Antibody Fv variants against a bacterial ester cyclase

The target is a bacterial ester cyclase: MTTTLETSQAALGTAIDRWNAGDLEGYLRIYDADVLVHGFGPEPLDKAGVRAFYEALTAAFPGSRIELHDTFGSGDRIVSRFTLSGTHDGEFMGVPATGNPIAMNGITILRMRDGVCLERWTSTDLLSVLVQIGAMPAPA

The starting Fv, numbered sequentially along each chain, is: VH: QVQLVQSGAEVKKPGASVKVSCKAFGYIFWLGLIHWVRQAPGQGLEWVGWIFVLYEYINYAQKFQGRVTMTRDTSISTAYMELSRLRSDDTAVYYCARGKFGQAGFAIWGQGTMVTVSS VL: DIQMTQSPSSVSASVGDRVTIACRASESIDKRLNWYQQRPGKAPQLLIYAADNLESGVPSRFSGSGSGTDFTLTINSLQPEDFATYYCQQRELLPTTFGGGTKLEIK

In silico complex, binder last:
Amino acid sequence: MTTTLETSQAALGTAIDRWNAGDLEGYLRIYDADVLVHGFGPEPLDKAGVRAFYEALTAAFPGSRIELHDTFGSGDRIVSRFTLSGTHDGEFMGVPATGNPIAMNGITILRMRDGVCLERWTSTDLLSVLVQIGAMPAPA
Amino acid sequence: QVQLVQSGAEVKKPGASVKVSCKAFGYIFWLGLIHWVRQAPGQGLEWVGWIFVLYEYINYAQKFQGRVTMTRDTSISTAYMELSRLRSDDTAVYYCARGKFGQAGFAIWGQGTMVTVSS
Amino acid sequence: DIQMTQSPSSVSASVGDRVTIACRASESIDKRLNWYQQRPGKAPQLLIYAADNLESGVPSRFSGSGSGTDFTLTINSLQPEDFATYYCQQRELLPTTFGGGTKLEIK
Repeated sequence: MTTTLETSQAALGTAIDRWNAGDLEGYLRIYDADVLVHGFGPEPLDKAGVRAFYEALTAAFPGSRIELHDTFGSGDRIVSRFTLSGTHDGEFMGVPATGNPIAMNGITILRMRDGVCLERWTSTDLLSVLVQIGAMPAPA
Repeated sequence: QVQLVQSGAEVKKPGASVKVSCKAFGYIFWLGLIHWVRQAPGQGLEWVGWIFVLYEYINYAQKFQGRVTMTRDTSISTAYMELSRLRSDDTAVYYCARGKFGQAGFAIWGQGTMVTVSS
Repeated sequence: DIQMTQSPSSVSASVGDRVTIACRASESIDKRLNWYQQRPGKAPQLLIYAADNLESGVPSRFSGSGSGTDFTLTINSLQPEDFATYYCQQRELLPTTFGGGTKLEIK
């Protein structure tokens, strides 16, 4: 018998495989039509907002890959620690391409039901990426 | 469609301050930078600075250090540029501008705000 | 700061002419150069980004070329709406800087 946790882990793994294959639409299928994603900015993103944000990421870092380091959970929550890596080959958040390698680390919690993400809370280190591409100075 | 809409024209005396607003429509406001660029009558374009909206990180052109302040209010998707201790040579049209994702240029410009500084 | 020098500062031409505008950077900017058109009383409009990429909706009679320090904007077969001022801009370093402009006038 497959547990709720096992179903959630499989769904996340499938979504990441799709991202790593360059399939943004396939990745986005993990999200419910009414999903809310918190933590990228001051307001939560709905599904259209998540699409827009990831279109920005893929345009800036073509062929980027996500690696899941730790994935665990309890009940309807799954937690994952991840890194997105790539090369800054397109404009990102107003910063022209630099050719610099980037690594964007994060920790995320997904509330899951039947393999679908209903809500997500992420702590994703966008600040480090801006430092890596030279848009901001490294912290003193 | 993505738009930037600026506040109306201002007439100021030397020594005063002006605050220009730039309201964003049709995109996620905190995803990126807002640039400010000015153009004196009959002259070229001059970059004033940028504000990185998400973290409120700011970079001013050296010429404006100490006189310019850039802010934003994410709840109303609006960026602001305030220029203090105005001089007659600050008379210009002030533009806000931004890029589109995946390209390097300023693809989206506000309509401009004329600031006239006269005795 | 990177200085951007445009030439000529103005040019007179007729509808149907081919015009070339030059932009030179004081140090290498790779291909990180943009071109803008500004009609009188209007905000600038992006024509070309990254030296040679045409912005969406811009007519194919516009083209850009160059890398390093020397760049050109070419307008083939001028149309009445092309009489405007043209600016180059470098995006290699902050502060981002613009050329002095080239005013294209009807002969």

All structures and binding effects described here are computed estimates, and none has been tested experimentally.

The first mutant combines heavy W30->Y in CDR-H1 with heavy L54->W in CDR-H2. The tryptophan lies against target F40, G41, P42, L45 and F53, while the leucine grazes target F40, G41, P42, M93 and L126. Predicted binding is much weaker, with no reliable placement of the Fv. Lost nonpolar coverage or added crowding could be responsible. The starting design remains the current lead.

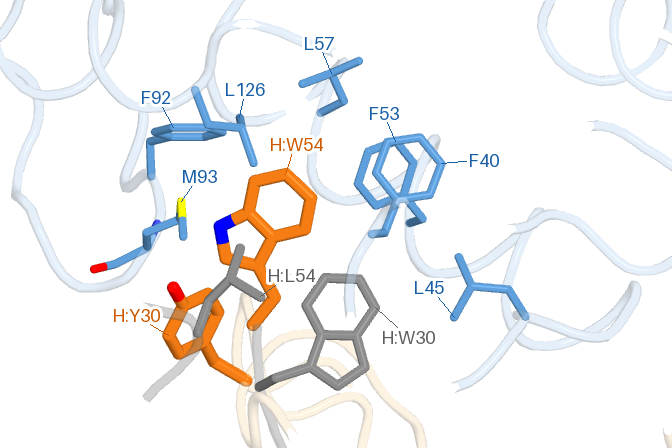
Heavy W30->Y and L54->W near target F40, F53 and M93, with old side chains gray, new ones orange and target residues blue. Throughout, dashed lines are the polar contacts of just the one model drawn; the text counts only contacts that most of the models share.

Heavy I28->S changes a CDR-H1 residue that rests on target L45 and G49. The calculation strongly disfavors it and leaves the pose uncertain. Serine is probably too small and polar to cover this patch.

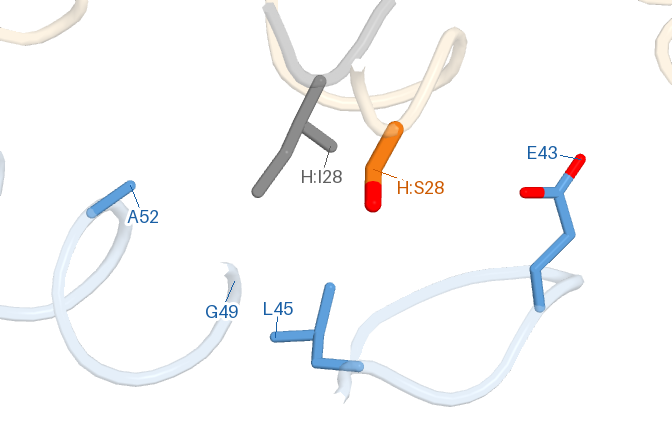
Heavy I28->S beside target L45 and G49.

Heavy L33->S, also in CDR-H1, replaces a leucine that contacts target G94 and shares a backbone hydrogen bond with target M93. The result is a predicted gain, and this mutant becomes the current lead. Serine hardly meets either residue, but in CDR-H3 the heavy G102 backbone now bonds to target E91, and heavy A104 reaches target P96. Less bulk may let that neighboring loop settle closer.

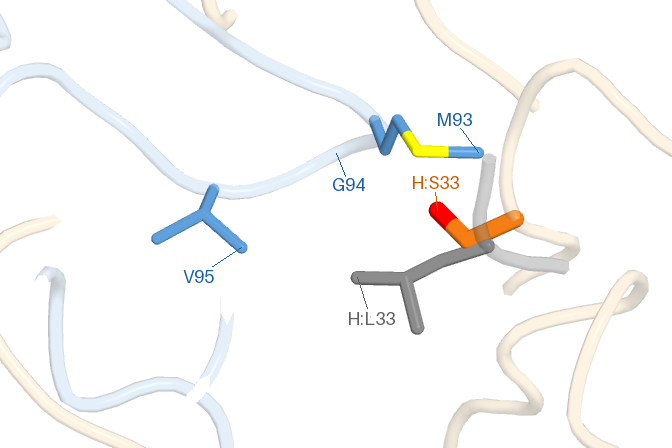
Heavy L33->S beside target M93, G94 and V95.

Heavy K100->Y alters a CDR-H3 lysine that only brushes target E91. A large predicted loss follows, without a dependable pose. The lysine's sparse contacts do not explain this, though its charge or flexibility may matter.

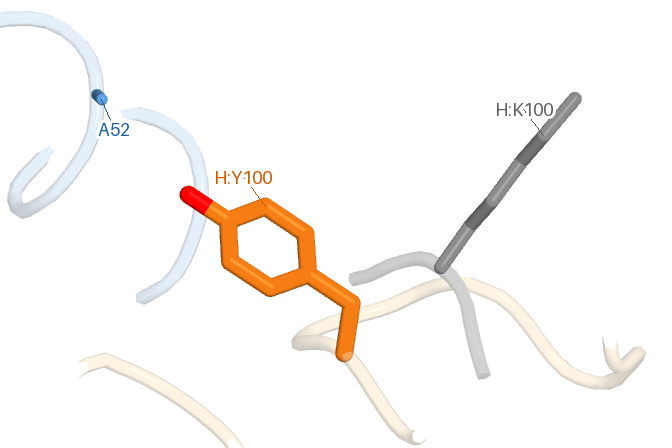
Heavy K100->Y near target A52.

Heavy W30->E puts an acid where the indole covers target F40, G41, P42 and L45. Predicted binding is far weaker, and the bound arrangement is unresolved. Burying a charge against this largely nonpolar surface is likely costly.

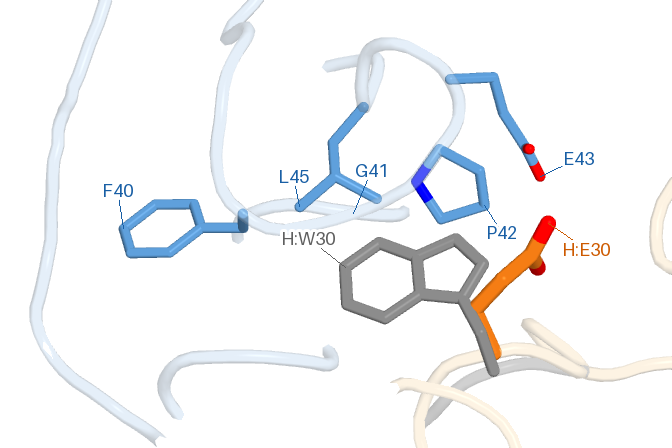
Heavy W30->E, overlaid on the earlier design's pose, near target F40, P42 and L45.

Heavy G102->D adds a side chain where the CDR-H3 backbone hydrogen-bonds to target E91. It is heavily disfavored by the calculation, which finds no convincing pose. Aspartate may repel the glutamate or strain a turn that suits glycine.

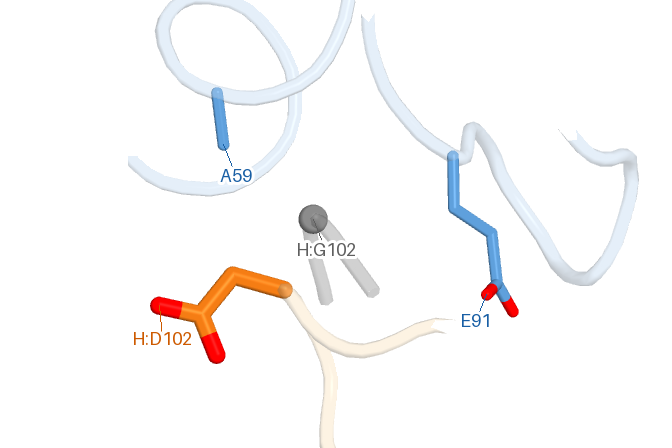
Heavy G102->D near target A59 and E91.

Heavy F52->I exchanges a CDR-H2 ring lying against target M93 and L130 for a branched aliphatic group. Predicted binding is much stronger, and the change joins heavy S33 in the current lead. Isoleucine keeps both contacts, and heavy W50 now meets target G94. The smaller side chain plausibly allows a closer fit while keeping the site hydrophobic.

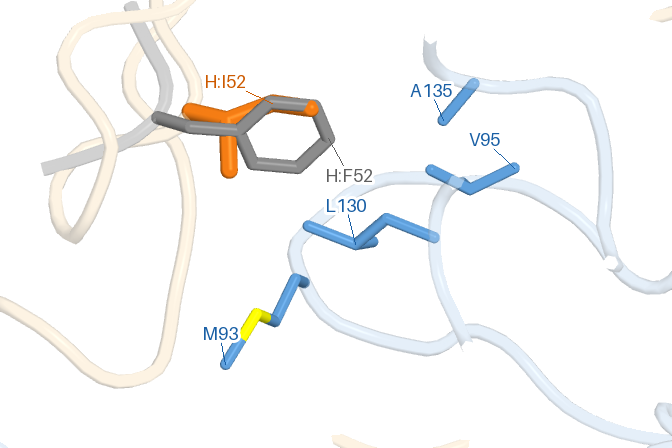
Heavy F52->I beside target M93 and L130.

Heavy L31->N places an amide where a CDR-H1 leucine touches target F53 and A56. This brings a predicted loss. Asparagine retains only target F53. Heavy I28 gains contact with that ring and heavy S33 bonds to the target M93 backbone, but heavy I52 loses target M93 and heavy G102 loses its bonds to target E91. A polar group on this nonpolar helix face may shift how the whole Fv sits.

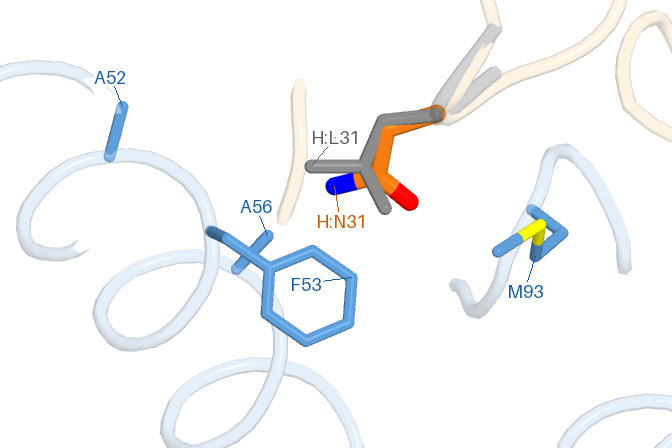
Heavy L31->N beside target F53 and A56.

Heavy Y55->F removes the hydroxyl from a CDR-H2 tyrosine that lies on target L126, L127 and L130 and hydrogen-bonds to the L127 backbone. Predicted binding is essentially unchanged, so the current lead keeps tyrosine. Phenylalanine covers the same leucines without the bond, suggesting that the hydroxyl adds little.

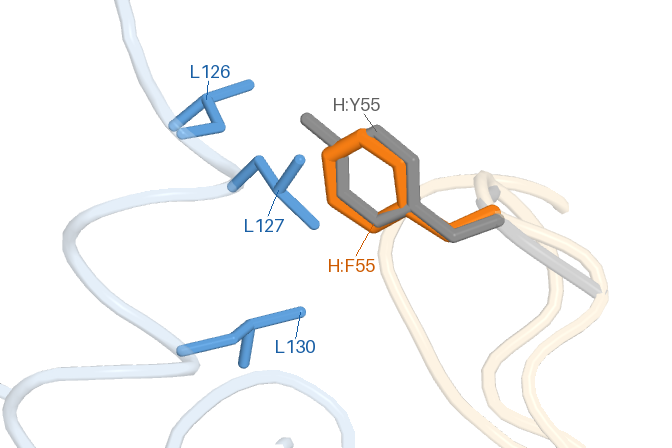
Heavy Y55->F against target L126, L127 and L130.

Heavy Y55->H offers those same target leucines a smaller, more polar ring. The predicted loss is large. Histidine still touches them and lacks the backbone bond. Since phenylalanine also lacks it, poorer hydrophobic burial is the likelier cause.

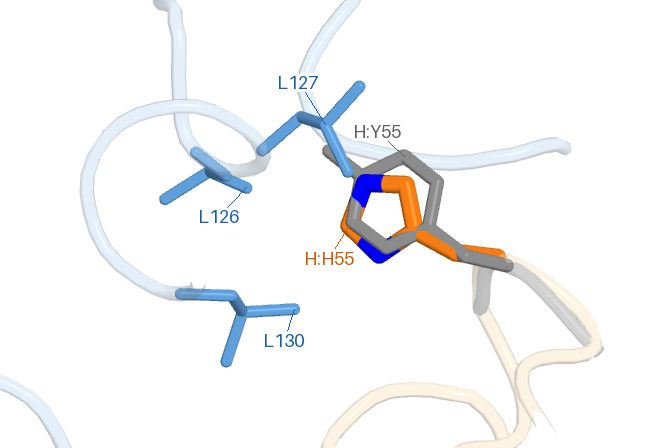
Heavy Y55->H against target L126, L127 and L130.

The next mutant pairs heavy Y55->P, at the target's leucine patch, with heavy G102->Y, at the backbone link to target E91. The calculation strongly disfavors the pair and gives no trustworthy pose. Proline removes the aromatic surface and tyrosine may crowd CDR-H3, but their effects cannot be separated.

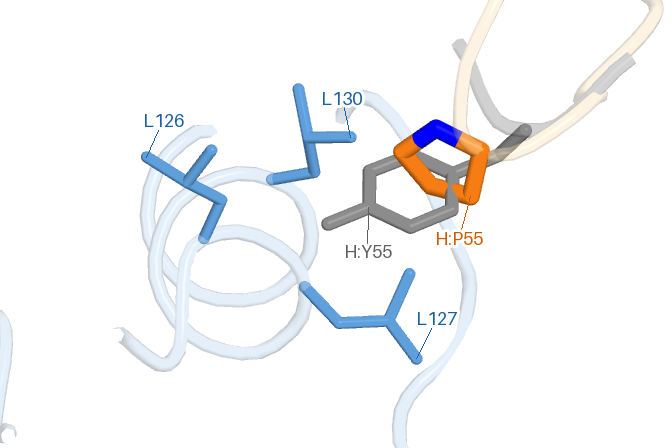
Heavy Y55->P near target L126, L127 and L130.

Heavy W30->M substitutes a flexible nonpolar chain for the indole spanning target F40, G41, P42, L45 and F53. Predicted binding is much weaker, and the Fv's position is uncertain. Hydrophobicity alone appears insufficient here, where a broad, flat ring may be needed.

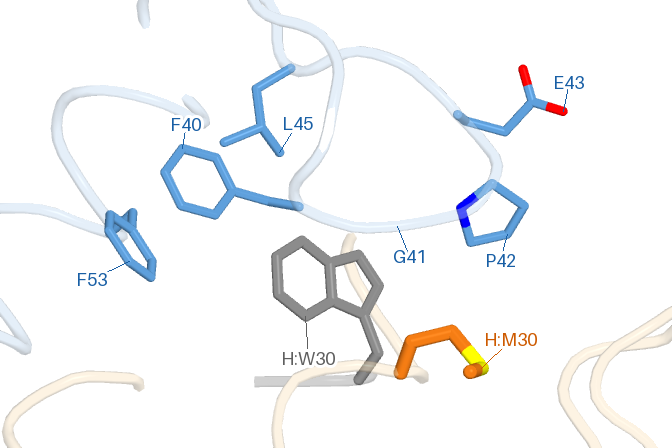
Heavy W30->M near target F40, P42, L45 and F53.

Heavy Y57->R changes a CDR-H2 tyrosine resting on target M136 and P137. The outcome is a large predicted loss. Arginine keeps target M136 and bonds to the target A135 backbone, but gives up P137. That bond may not repay the cost of putting a flexible, charged group on a nonpolar surface.

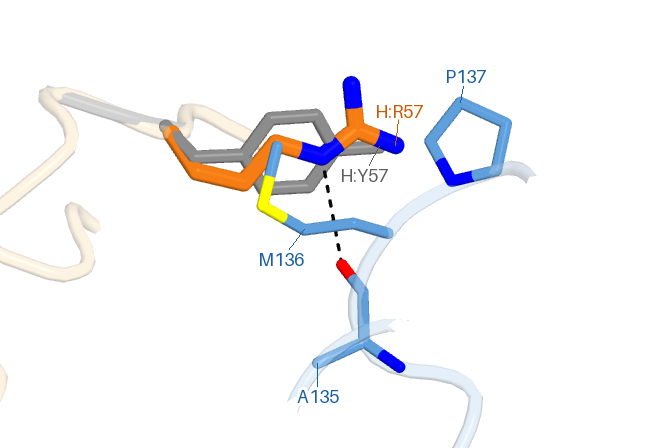
Heavy Y57->R beside target A135, M136 and P137.

Heavy G99->S and F101->P come together in CDR-H3, where the glycine has no steady target contact and the phenylalanine touches target A56. The pair is favored by the calculation and enters the current lead. Serine contacts and hydrogen-bonds to target E91, while proline stays on A56. Around target M93, heavy S33 gains a bond to the backbone and heavy L54 makes contact as heavy I52 loses it. The added bonds or a stiffer loop could explain the gain, and neither change can be credited alone.

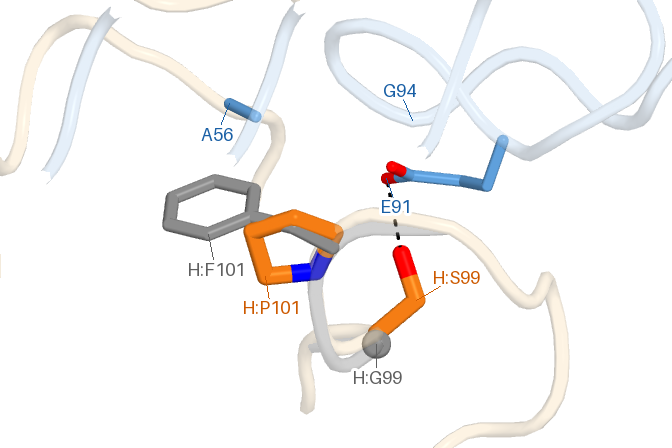
Heavy G99->S and F101->P near target A56, E91 and G94.

Heavy W30->M is now combined with heavy K100->R. The tryptophan covers target F40, G41, P42, L45 and F53, and the lysine skims target E91. Predicted binding is far weaker than for the current lead. Methionine holds only target P42, and arginine stays marginal at E91. The lost coverage fits the earlier methionine result, although arginine may contribute.

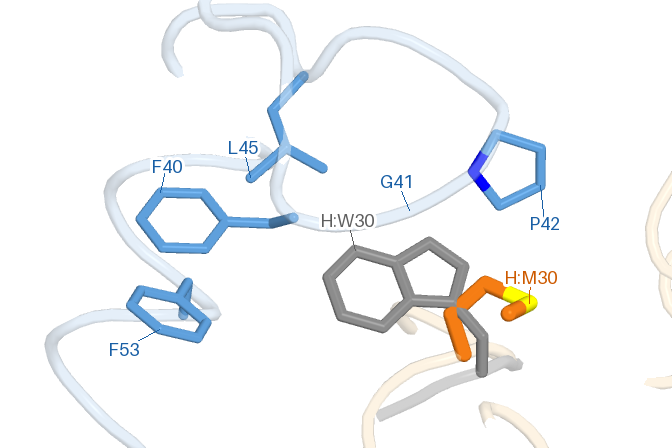
Heavy W30->M beside target F40, P42, L45 and F53.

Heavy Y57->H replaces the ring on target M136 and P137 with imidazole. The calculation shows no clear preference, and tyrosine stays. Histidine touches target M136 and bonds to the A135 backbone, while heavy Y55 also reaches M136. Arginine makes the same direct contacts, so its penalty more likely reflects charge or shape than the loss of target P137.

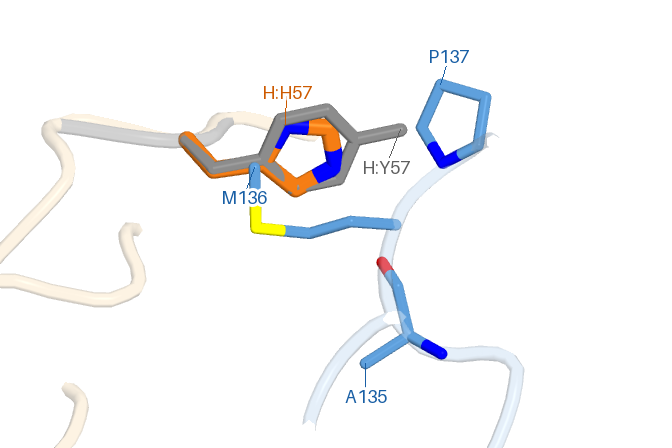
Heavy Y57->H beside target A135, M136 and P137.

The best design overall carries heavy L33->S, F52->I, G99->S and F101->P. Its predicted binding is much stronger than that of the start, and its interface is modeled with confidence.

Its sequence is: VH: QVQLVQSGAEVKKPGASVKVSCKAFGYIFWLGSIHWVRQAPGQGLEWVGWIIVLYEYINYAQKFQGRVTMTRDTSISTAYMELSRLRSDDTAVYYCARSKPGQAGFAIWGQGTMVTVSS VL: DIQMTQSPSSVSASVGDRVTIACRASESIDKRLNWYQQRPGKAPQLLIYAADNLESGVPSRFSGSGSGTDFTLTINSLQPEDFATYYCQQRELLPTTFGGGTKLEIK

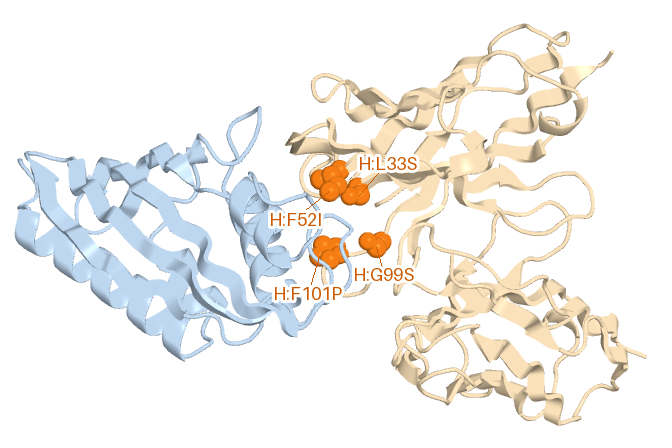
The whole final complex, with the target pale blue, the Fv pale orange and side chains that differ from the start as orange spheres.

The predictions favor a binder that covers this target's nonpolar patches with well-fitted hydrophobic groups. In CDR-H1, that means tryptophan at heavy 30 over target F40 to P42, L45 and F53, with aliphatic residues at heavy 28 and 31 along the adjacent helix. In CDR-H2, it means isoleucine over phenylalanine at heavy 52, tyrosine or phenylalanine at heavy 55 on the target leucines, and tyrosine or histidine at heavy 57 beside target M136.

Along the target loop from E91 to A97, the predictions favor small residues and hydrogen bonds. Heavy S33 bonds to the target M93 backbone, heavy S99 and G102 engage target E91, and light R32 and R91, never varied, bond to the backbone of target A97 and G94. Heavy S99 is supported only together with heavy P101. The changes to avoid are polar residues at heavy 28 or 31, smaller side chains at heavy 30, histidine at heavy 55, arginine at heavy 57, tyrosine at heavy 100 and aspartate at heavy 102.